# Reading a target site through a 70-residue minibinder

One tyrosine stands out in this target site: it is the only aromatic residue there, and it sits among aliphatic, polar and charged neighbours. A side chain placed beside it can offer a hydrogen bond, a broad surface, or both.

The target is a DivIVA domain-containing protein from Cellulomonas, possibly one domain of it: MSTLAERTDLQVLLTADASLYGYEVSDVMLNTFLRFLDVGVTRDQIARALVDHRRESDRRFTPAVVNTWVRRQRAASSARLAYPPPQSLDGDPLREIPWLRTYNEAVEGGATPQAAYVLACRAHGCDPEAAFPDELAKQRAYRVIEQYAADARARLHVSTAPEGPEAA

The tyrosine is Y21. Close by in sequence are S19 and L20, while T8, V12, T15 and A16 line the same helical region. A second stretch runs from R43 through A47, L50 and V51 to the charged group R54, R55, E56 and D58.

The binder is a minibinder with two helices joined by a loop. It starts as: MDDAELEKARLPFGREFRKLKRSYESKPPPDPDEAEEHQEEDESFFELFRLFWEVFFELLEAHRRRRRRR

The two are predicted to dock like this:
């Protein structure tokens, strides 16, 4: 939360959107965003919310879109704290930081904490079974990974073989 | 994207960027002893410029994907 959103930030971001969607950024629009954005919203959050909104919709970009996006980001951040890095990394920052980056990227992409843990472990040569001490827990995690891949495949309207985490 | 779409998108940005630049340039010049503060303001201005282009290109890619889907 290093940079709170200011009027100039909104003007820049909304002008970029208006350039493509054919509207004008007015003082009324800027005042509406300034008044109705939740407290503590940053310019980077607005920018990310705008881009994500336009990936899915031609509808008007509104403060409510941003506020909903921020709320979901905070929920994903809480999910990112669900698992520590595996002990096989021995607390080495040169190994743990890249692992955490992979884990956090997966959570931000919509993976559950369990799926993100397995994905990060596979990417960095760690045994995910240490976090799942029995076979049932492991099978639950892999089932979540398969559902994640199926959801991504369905979103792309492709019924081909999934590009699953097991390929990594 | 074709060249016409890119040029169409550049014109509104150029206008808004010039407004922002004029607003910045209309500020009183800093005292000579505060040159370091002036440099920090220039870096902030460049950060807004970079933010605009990063977002604009992502929006352009999103727009092209949606246009293909109708």
């Amino acid at each position: 939360m290093s940079t709170l959103a200011e009027r100039t930030d909104l003007q820049v971001l909304l002008t970029a959107d208006a350039s493509l969607y054919g509207y004008e950024v007015s003082d009324v629009m800027l005042n509406t965003f300034l008044r109705f954005l939740d407290v503590g919203v940053t310019r980077d959050q607005i920018a990310r919310a705008l881009v994500d909104h336009r990936r899915e919709s031609d509808r008007r970009f509104t403060p409510a879109v941003v506020n909903t996006w921020v709320r979901r980001q905070r929920a994903a951040s809480s999910a990112r704290l669900a698992y520590p890095p595996p002990q096989s990394l021995d607390g080495d920052p040169l190994r743990e930081i890249p692992w955490l980056r992979t884990y956090n990227e997966a959570v931000e992409g919509g993976a559950t904490p369990q799926a993100a843990y397995v994905l990060a472990c596979r990417a960095h040569g760690c045994d995910p079974e240490a976090a799942f001490p029995d076979e049932l827990a492991k099978q639950r995690a892999y089932r979540v990974i398969e559902q994640y891949a199926a959801d991504a495949r369905a979103r792309l309207h492709v019924s081909t073989a999934p590009e699953g985490p097991e390929a990594a | 994207m074709d060249d016409a779409e890119l040029e169409k998108a550049r014109l509104p940005f150029g206008r808004e960027f010039r407004k922002l630049k004029r607003s910045y340039e209309s500020k009183p010049p800093p005292d000579p002893d505060e040159a370091e503060e002036h440099q920090e303001e220039d870096e902030s201005f460049f950060e807004l410029f970079r933010l605009f282009w990063e977002v604009f290109f992502e929006l352009l890619e999103a727009h092209r994907r949606r246009r293909r889907r109708r």

Every structure and outcome here is computed: the effects come from a structure prediction model's view of the interface, and no experiment has confirmed them. Each variant is built on the running best, the most favored design up to that point.

## Where the two binder helices meet the target

Q: The starting design has no reliably predicted placement on the target. What do P12R and Y24L in helix 1, with R65E in helix 2, do together?

A: The modelled interface improves, and all three swaps are carried forward. With no trusted starting pose, there are no old contacts to compare. In the new one, R12 hydrogen-bonds to the backbone of target S19 and rests against that residue, L24 touches target T8, and E65 forms a salt bridge with target R55. Opposite charges plausibly suit that last pair, but the swaps arrive together, so none can be credited alone.

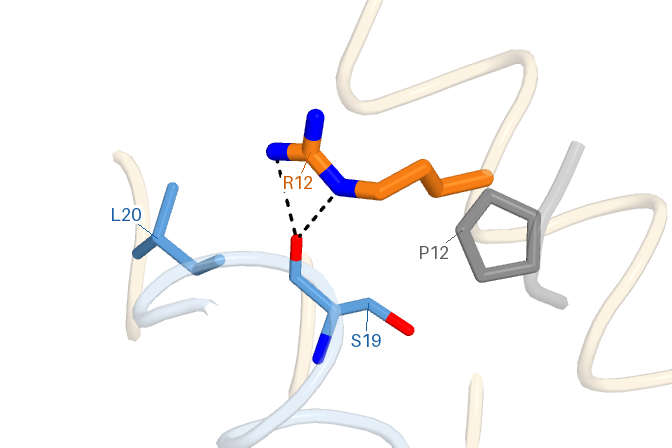
Close-up of P12R, with the old side chain in gray, the new one in orange and target residues S19 and L20 in blue. Only one of the repeated predictions is pictured each time, with dashes for its possible hydrogen bonds; the text goes by what most predictions agree on, which may be fewer bonds.

Q: Both E47R and F56H fall in helix 2. How does this pair fare?

A: The modelled interface deteriorates, so the running best stays. There, E47 forms a salt bridge with target R43, and F56 lies against target A16 and S19. The variant's pose is too uncertain to read new contacts from. One likely problem is that R47 would bring a positive charge towards the positive R43, though the pair does not show which swap matters more.

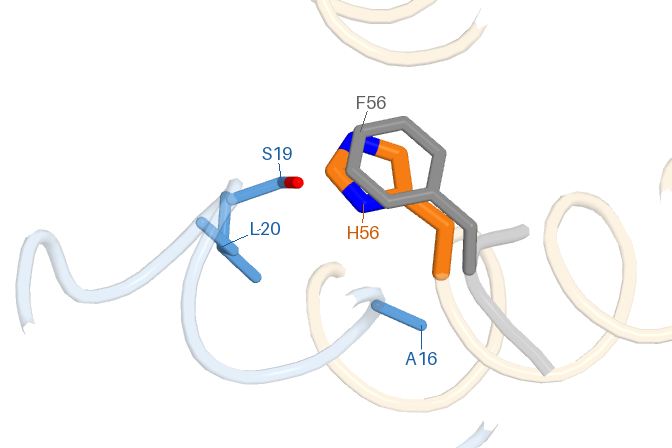
Close-up of F56H, with the variant laid onto the earlier design's pose and target residues A16, S19 and L20 drawn.

## The arginine edge and the tyrosine corner

Q: A62 is a small residue in helix 2. What if A62H is made alone?

A: The modelled interface deteriorates sharply, and the swap is dropped. A62 sits against target R54 and R55, and the variant gives no dependable pose to compare with that. Histidine is much larger than alanine, so crowding is a possible reason, but the contacts cannot confirm it.

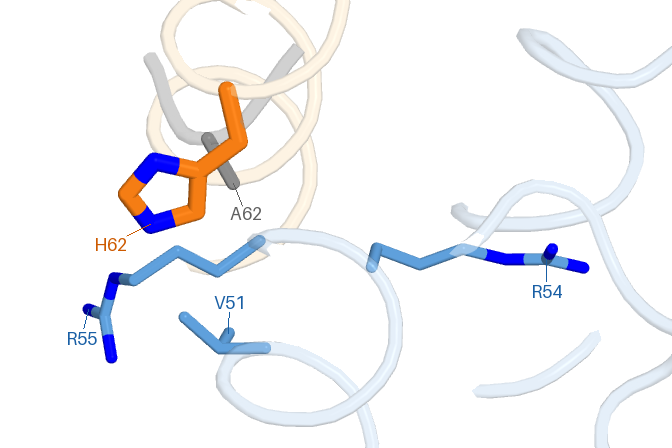
Close-up of A62H, with target residues V51, R54 and R55 drawn.

Q: L24E changes helix 1 and F56L changes helix 2. What is their joint effect?

A: The modelled interface holds about level, so the running best is kept. E24 loses the contact L24 has with target T8. L56 still meets target A16 but exchanges S19 for L20. Elsewhere, R12 loses its hydrogen bond to the backbone of S19, and R69 loses a salt bridge with target E56. Leucine is nonpolar like phenylalanine, which may be why position 56 keeps a foothold.

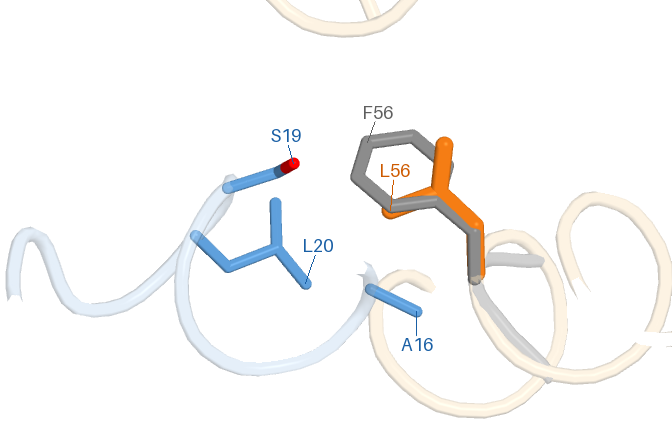
Close-up of F56L, with target residues A16, S19 and L20 drawn.

Q: V55I, L59I and R66K are all conservative swaps in helix 2. Does the trio matter?

A: Hardly: the modelled interface stays about where it was, and the trio is not carried forward. I55 keeps target L13 and adds A16 and A47. I59 keeps D17, L50 and R54, gains Y21, and loses A16 and V51. K66 retains the hydrogen bond to Y21, the one to the backbone of R54 and the salt bridge with D58, and adds a hydrogen bond to the backbone of S57. Each swap preserves the character of its side chain, nonpolar or positive, which plausibly explains the small effect.

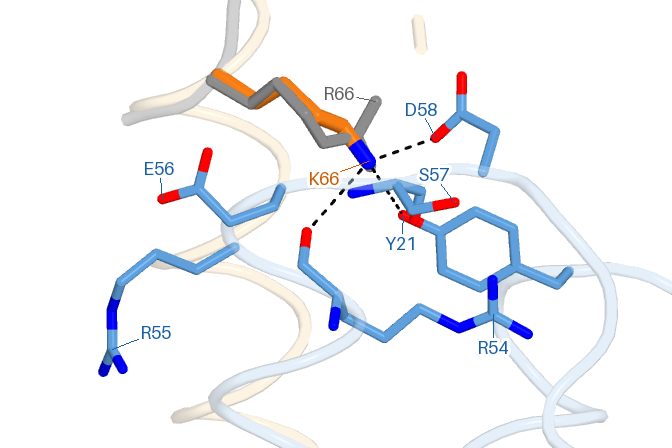
Close-up of R66K, with target residues Y21, R54, R55, E56, S57 and D58 drawn.

Q: In the running best, helix 2 residue H63 is near the target's tyrosine. What does H63R do on its own?

A: The modelled interface improves, and R63 joins the running best. H63 makes a hydrogen bond to Y21. R63 gives that up, but hydrogen-bonds to the backbone of target L20 and lies against both L20 and Y21. The longer side chain probably helps it cover both residues. The gain comes even though E47 loses its salt bridge with target R43.

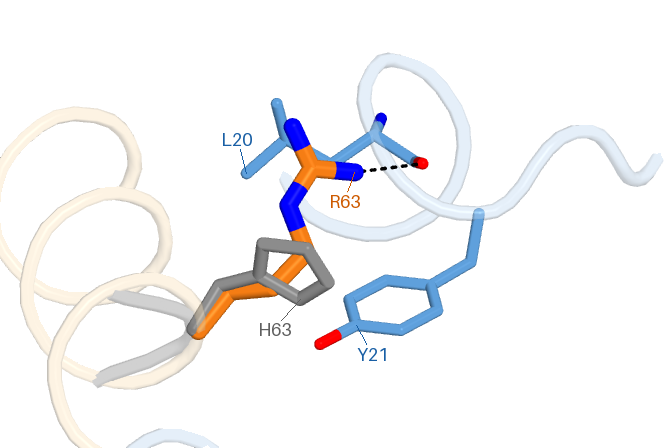
Close-up of H63R, with target residues L20 and Y21 drawn.

Q: Next come two neighbours in helix 2, A62Q and R63L. What follows?

A: The modelled interface deteriorates, and neither swap is kept. Q62 still touches target R55 but trades R54 for V51. L63 keeps only Y21, losing both its contact with L20 and the hydrogen bond to that residue's backbone. Leucine's side chain cannot hydrogen-bond, which may contribute, though the two swaps are not separated.

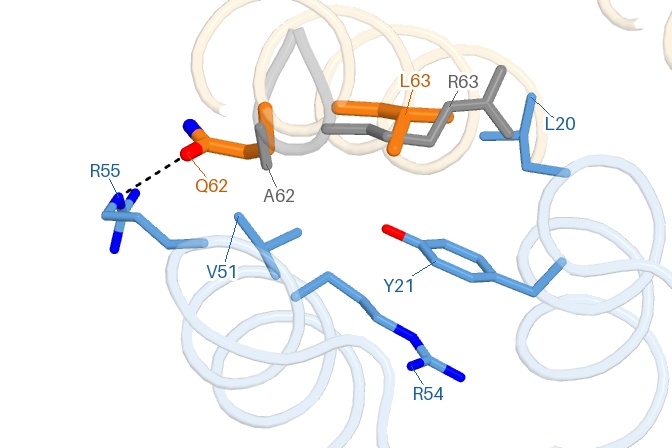
Close-up of A62Q and R63L, with target residues L20, Y21, V51, R54 and R55 drawn.

## The middle of helix 2 and its far end

Q: A62H returns, now on a running best that carries R63 and alongside F52A, also in helix 2. Does the company change the result?

A: Yes, the modelled interface improves, and both swaps are carried forward. F52 lies against target V12, T15 and A16, whereas A52 makes only slight contact with V12, L13 and A16. H62 reaches V51 as well as R54 and R55. In helix 1, A9 gains L20 and F13 gains T15 and A16, while L51, V55 and F56 each lose a contact. The smaller A52 may let the helices settle differently, but the benefit belongs to the combination and its new background, not to H62 alone.

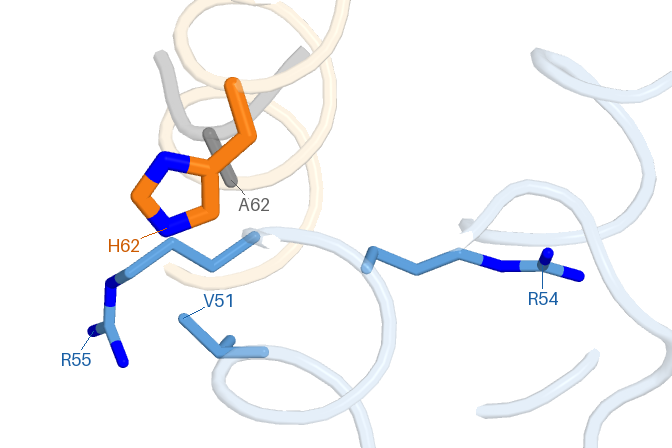
Close-up of A62H, with target residues V51, R54 and R55 drawn.

Q: R64 lies in helix 2 and has no lasting contact with the target. Is R64L therefore harmless?

A: No: the modelled interface deteriorates, and R64 stays. L64 makes no lasting contact either, so the contacts do not explain the loss. A residue can evidently matter to the prediction without touching the target.

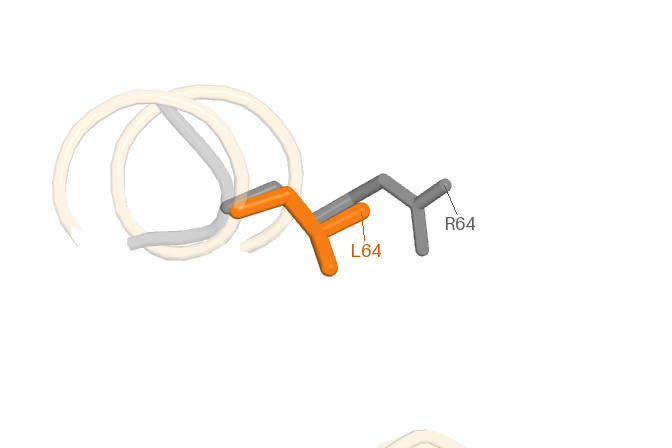
Close-up of R64L, with the old binder laid onto the new pose and no target residue close enough to be drawn.

## Polar contacts, the loop and the helix 2 start

Q: What do R12F in helix 1 and R63A and R66K in helix 2 do in one variant?

A: The modelled interface deteriorates sharply, and the running best is unchanged. F12 still rests against target S19 but loses the hydrogen bond to its backbone. A63 loses every lasting contact. K66 keeps its salt bridge with D58 but not its hydrogen bonds to Y21 and the backbone of R54, nor its contact with E56. H62 also lets go of V51 and R54, outweighing a few new nonpolar contacts elsewhere. The loss of polar side-chain contacts is a reasonable suspect, but blame cannot be divided among the three swaps.

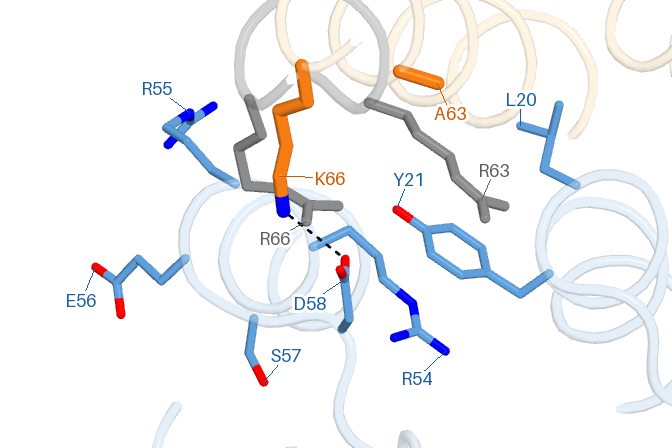
Close-up of R66K and R63A, with target residues L20, Y21, R54, R55, E56, S57 and D58 drawn.

Q: P30 sits in the loop, away from the target. What happens with P30A?

A: The modelled interface is essentially unchanged, and P30 remains. Neither residue makes a lasting contact. S44 loses a hydrogen bond to target R43, and L51 loses its contact with the same residue, yet the overall prediction barely responds.

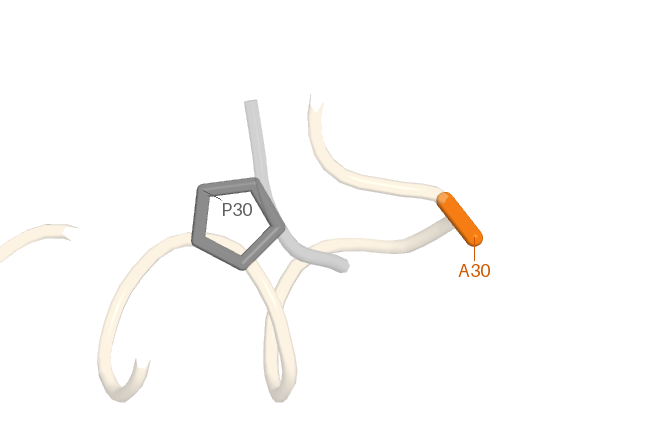
Close-up of P30A, with the old binder laid onto the new pose and no target residue close enough to be drawn.

Q: And E40A, at the start of helix 2?

A: This variant also leaves the modelled interface about level, so E40 stays. Neither side chain has a lasting target contact, which fits the muted response.

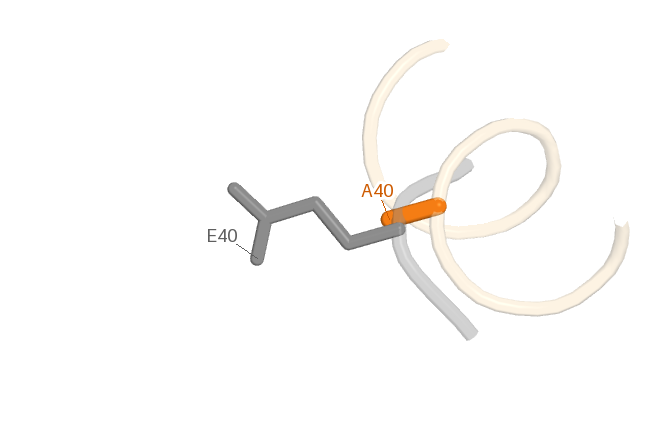
Close-up of E40A, with no target residue close enough to be drawn.

## Outer positions on both helices

Q: L6A in helix 1 joins F45N and E58R in helix 2. What is the combined result?

A: The modelled interface improves, and all three swaps enter the running best. L6 has only a slight contact with target L20, and F45 only a slight one with T8; A6 and N45 have none that last. R58 keeps E58's contact with target V51. These contacts do not account for the gain, and nothing here separates the three contributions.

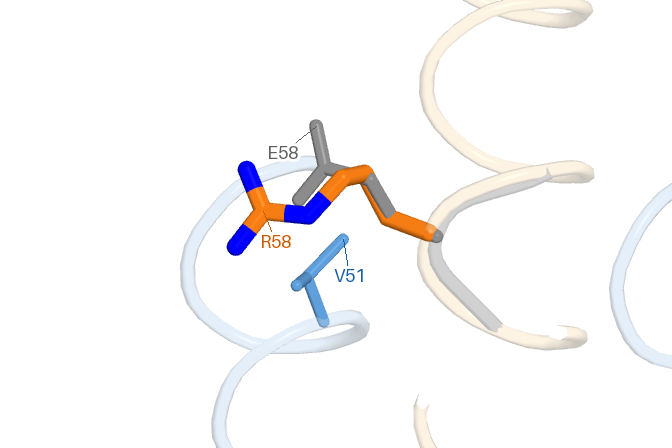
Close-up of E58R, with target residue V51 drawn.

Q: What if A9L and R12S in helix 1 are paired with R63I in helix 2?

A: The modelled interface comes out about even, so none is adopted. L9 keeps A9's contact with target L20. S12 loses all lasting contact with S19. I63 still covers L20 and Y21 but gives up the hydrogen bond to L20's backbone. F56, L59 and L60 all gain L20, and E16 loses T15. The added nonpolar contact around L20 may offset the polar losses.

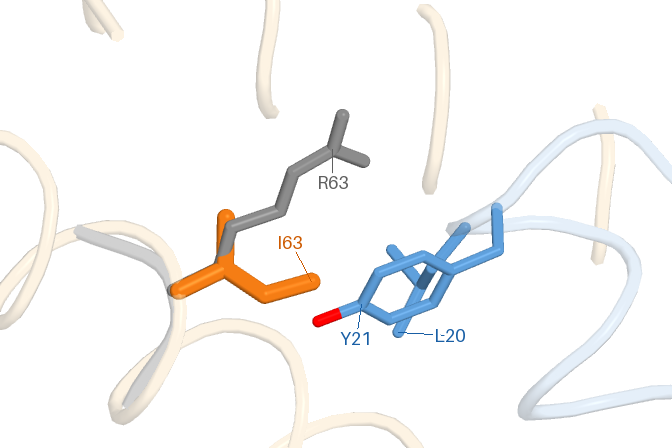
Close-up of R63I, with the old binder laid onto the new pose and target residues L20 and Y21 drawn.

Q: Three helix 2 swaps come next: N45T, R58Y and R63K. How do they compare with the running best?

A: They match it closely; the modelled interface neither gains nor loses much, and the swaps are set aside. T45, like N45, has no lasting contact, and Y58 keeps target V51. K63 retains the hydrogen bond to the backbone of L20 and the contact with Y21, but no longer lies against L20. Lysine shares arginine's positive charge, which plausibly makes it a fair stand-in.

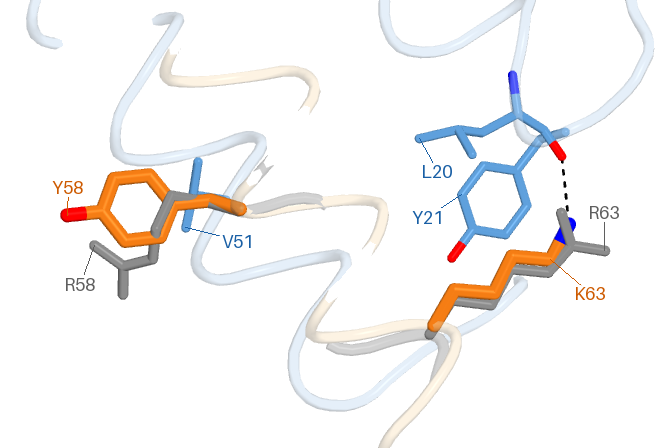
Close-up of R63K and R58Y, with target residues L20, Y21 and V51 drawn.

## The nonpolar core and its rim

Q: L48 is a nonpolar residue in helix 2. What does L48Y do by itself?

A: The modelled interface deteriorates sharply, and L48 is retained. L48 touches target T8, D9, V12 and R43. Y48 keeps three of these and adds a hydrogen bond to D9, but loses V12. In addition, S44 loses its hydrogen bonds to R43, and L20 of the binder loses T15. Tyrosine is bulkier and more polar, so it probably fits this spot poorly; the new hydrogen bond does not compensate.

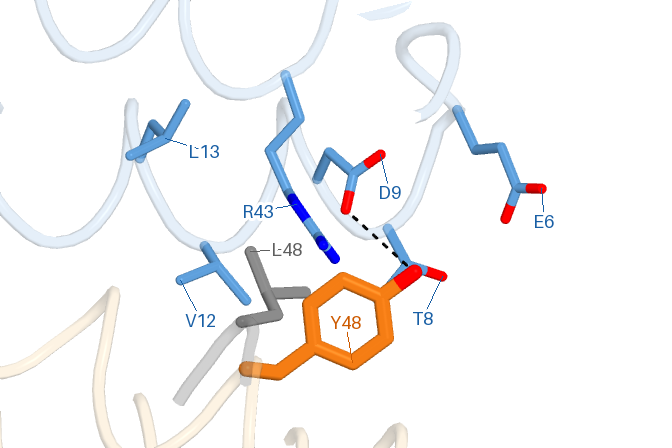
Close-up of L48Y, with target residues E6, T8, D9, V12, L13 and R43 drawn.

Q: P29V is in the loop and L60V in helix 2. Do they shift the prediction?

A: Not appreciably: the modelled interface remains about level, and the running best stands. Position 29 has no lasting contact before or after. V60 makes a firmer contact with target L20 than L60 does, and both are nonpolar, so a small effect is unsurprising.

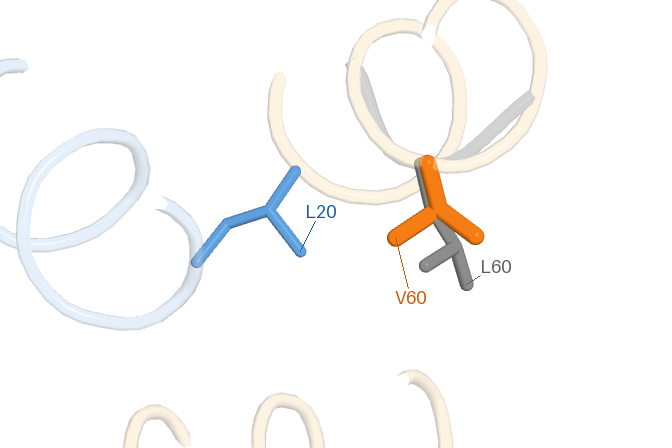
Close-up of L60V, with target residue L20 drawn.

Q: Finally, what do R12H, F13M and L20H do together in helix 1?

A: The modelled interface deteriorates, and the three swaps are rejected. H12 still touches target S19 but loses the hydrogen bond to its backbone. M13 keeps T15 and A16 but not S19. H20 keeps only Q11, losing V12 and T15. F17 and F49 pick up some nonpolar contact, while L24, R63 and R66 each lose one. Polar histidine is a doubtful match for the nonpolar V12, although the swaps cannot be judged singly.

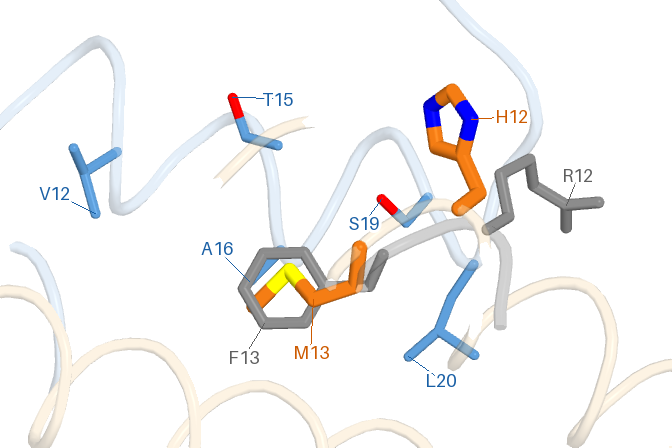
Close-up of F13M and R12H, with target residues V12, T15, A16, S19 and L20 drawn.

## The design that leads

The overall best is the variant that added L6A, F45N and E58R to P12R, Y24L, R65E, H63R, F52A and A62H. Its modelled interface is far better than the start's, and its predicted pose is confident: MDDAEAEKARLRFGREFRKLKRSLESKPPPDPDEAEEHQEEDESNFELFRLAWEVFFRLLEHRRERRRRR

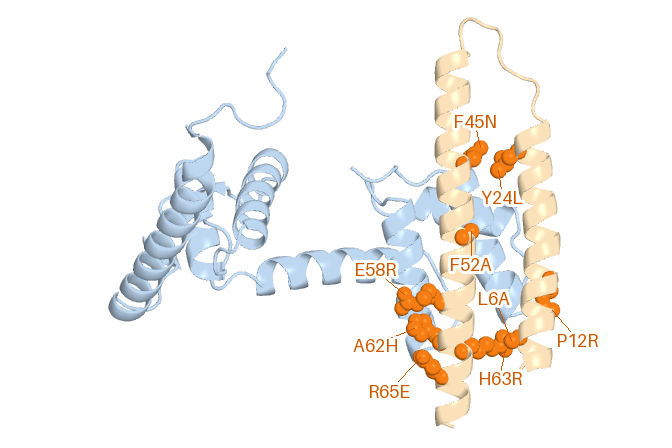
The whole final complex, with the target in pale blue, the binder in pale orange and the side chains that differ from the start as orange spheres.

## What this target wants from a binder

The predictions favor a nonpolar core with a polar, mostly positive rim. In the core, binder position 48 has the clearest demand: leucine, not tyrosine, against T8, D9, V12 and R43. Positions 13 and 20 also appear to suit nonpolar side chains facing T15, A16 and V12, though they are tested only together. Positions 55 and 59 accept isoleucine, and 56 accepts leucine; histidine at 56 appears only in a losing pair.

At the rim, position 63 favors arginine over histidine beside L20 and Y21. Lysine and isoleucine hold level there in combinations, while alanine and leucine appear only in losing ones. Position 66 wants a long, positive side chain for D58 and Y21; arginine is the safer choice, since lysine's record is mixed. R12 reaches the backbone of S19, but serine holds level in company, so that contact may not be essential.

Context matters too. Histidine at 62 loses alone but wins later beside A52 and R63. R64 is worth keeping even without a visible contact, while positions 29, 30 and 40 seem tolerant. The main things to avoid are a bulky, polar-tipped residue at 48, probably a positive charge facing R43, and stripping several polar rim contacts at once.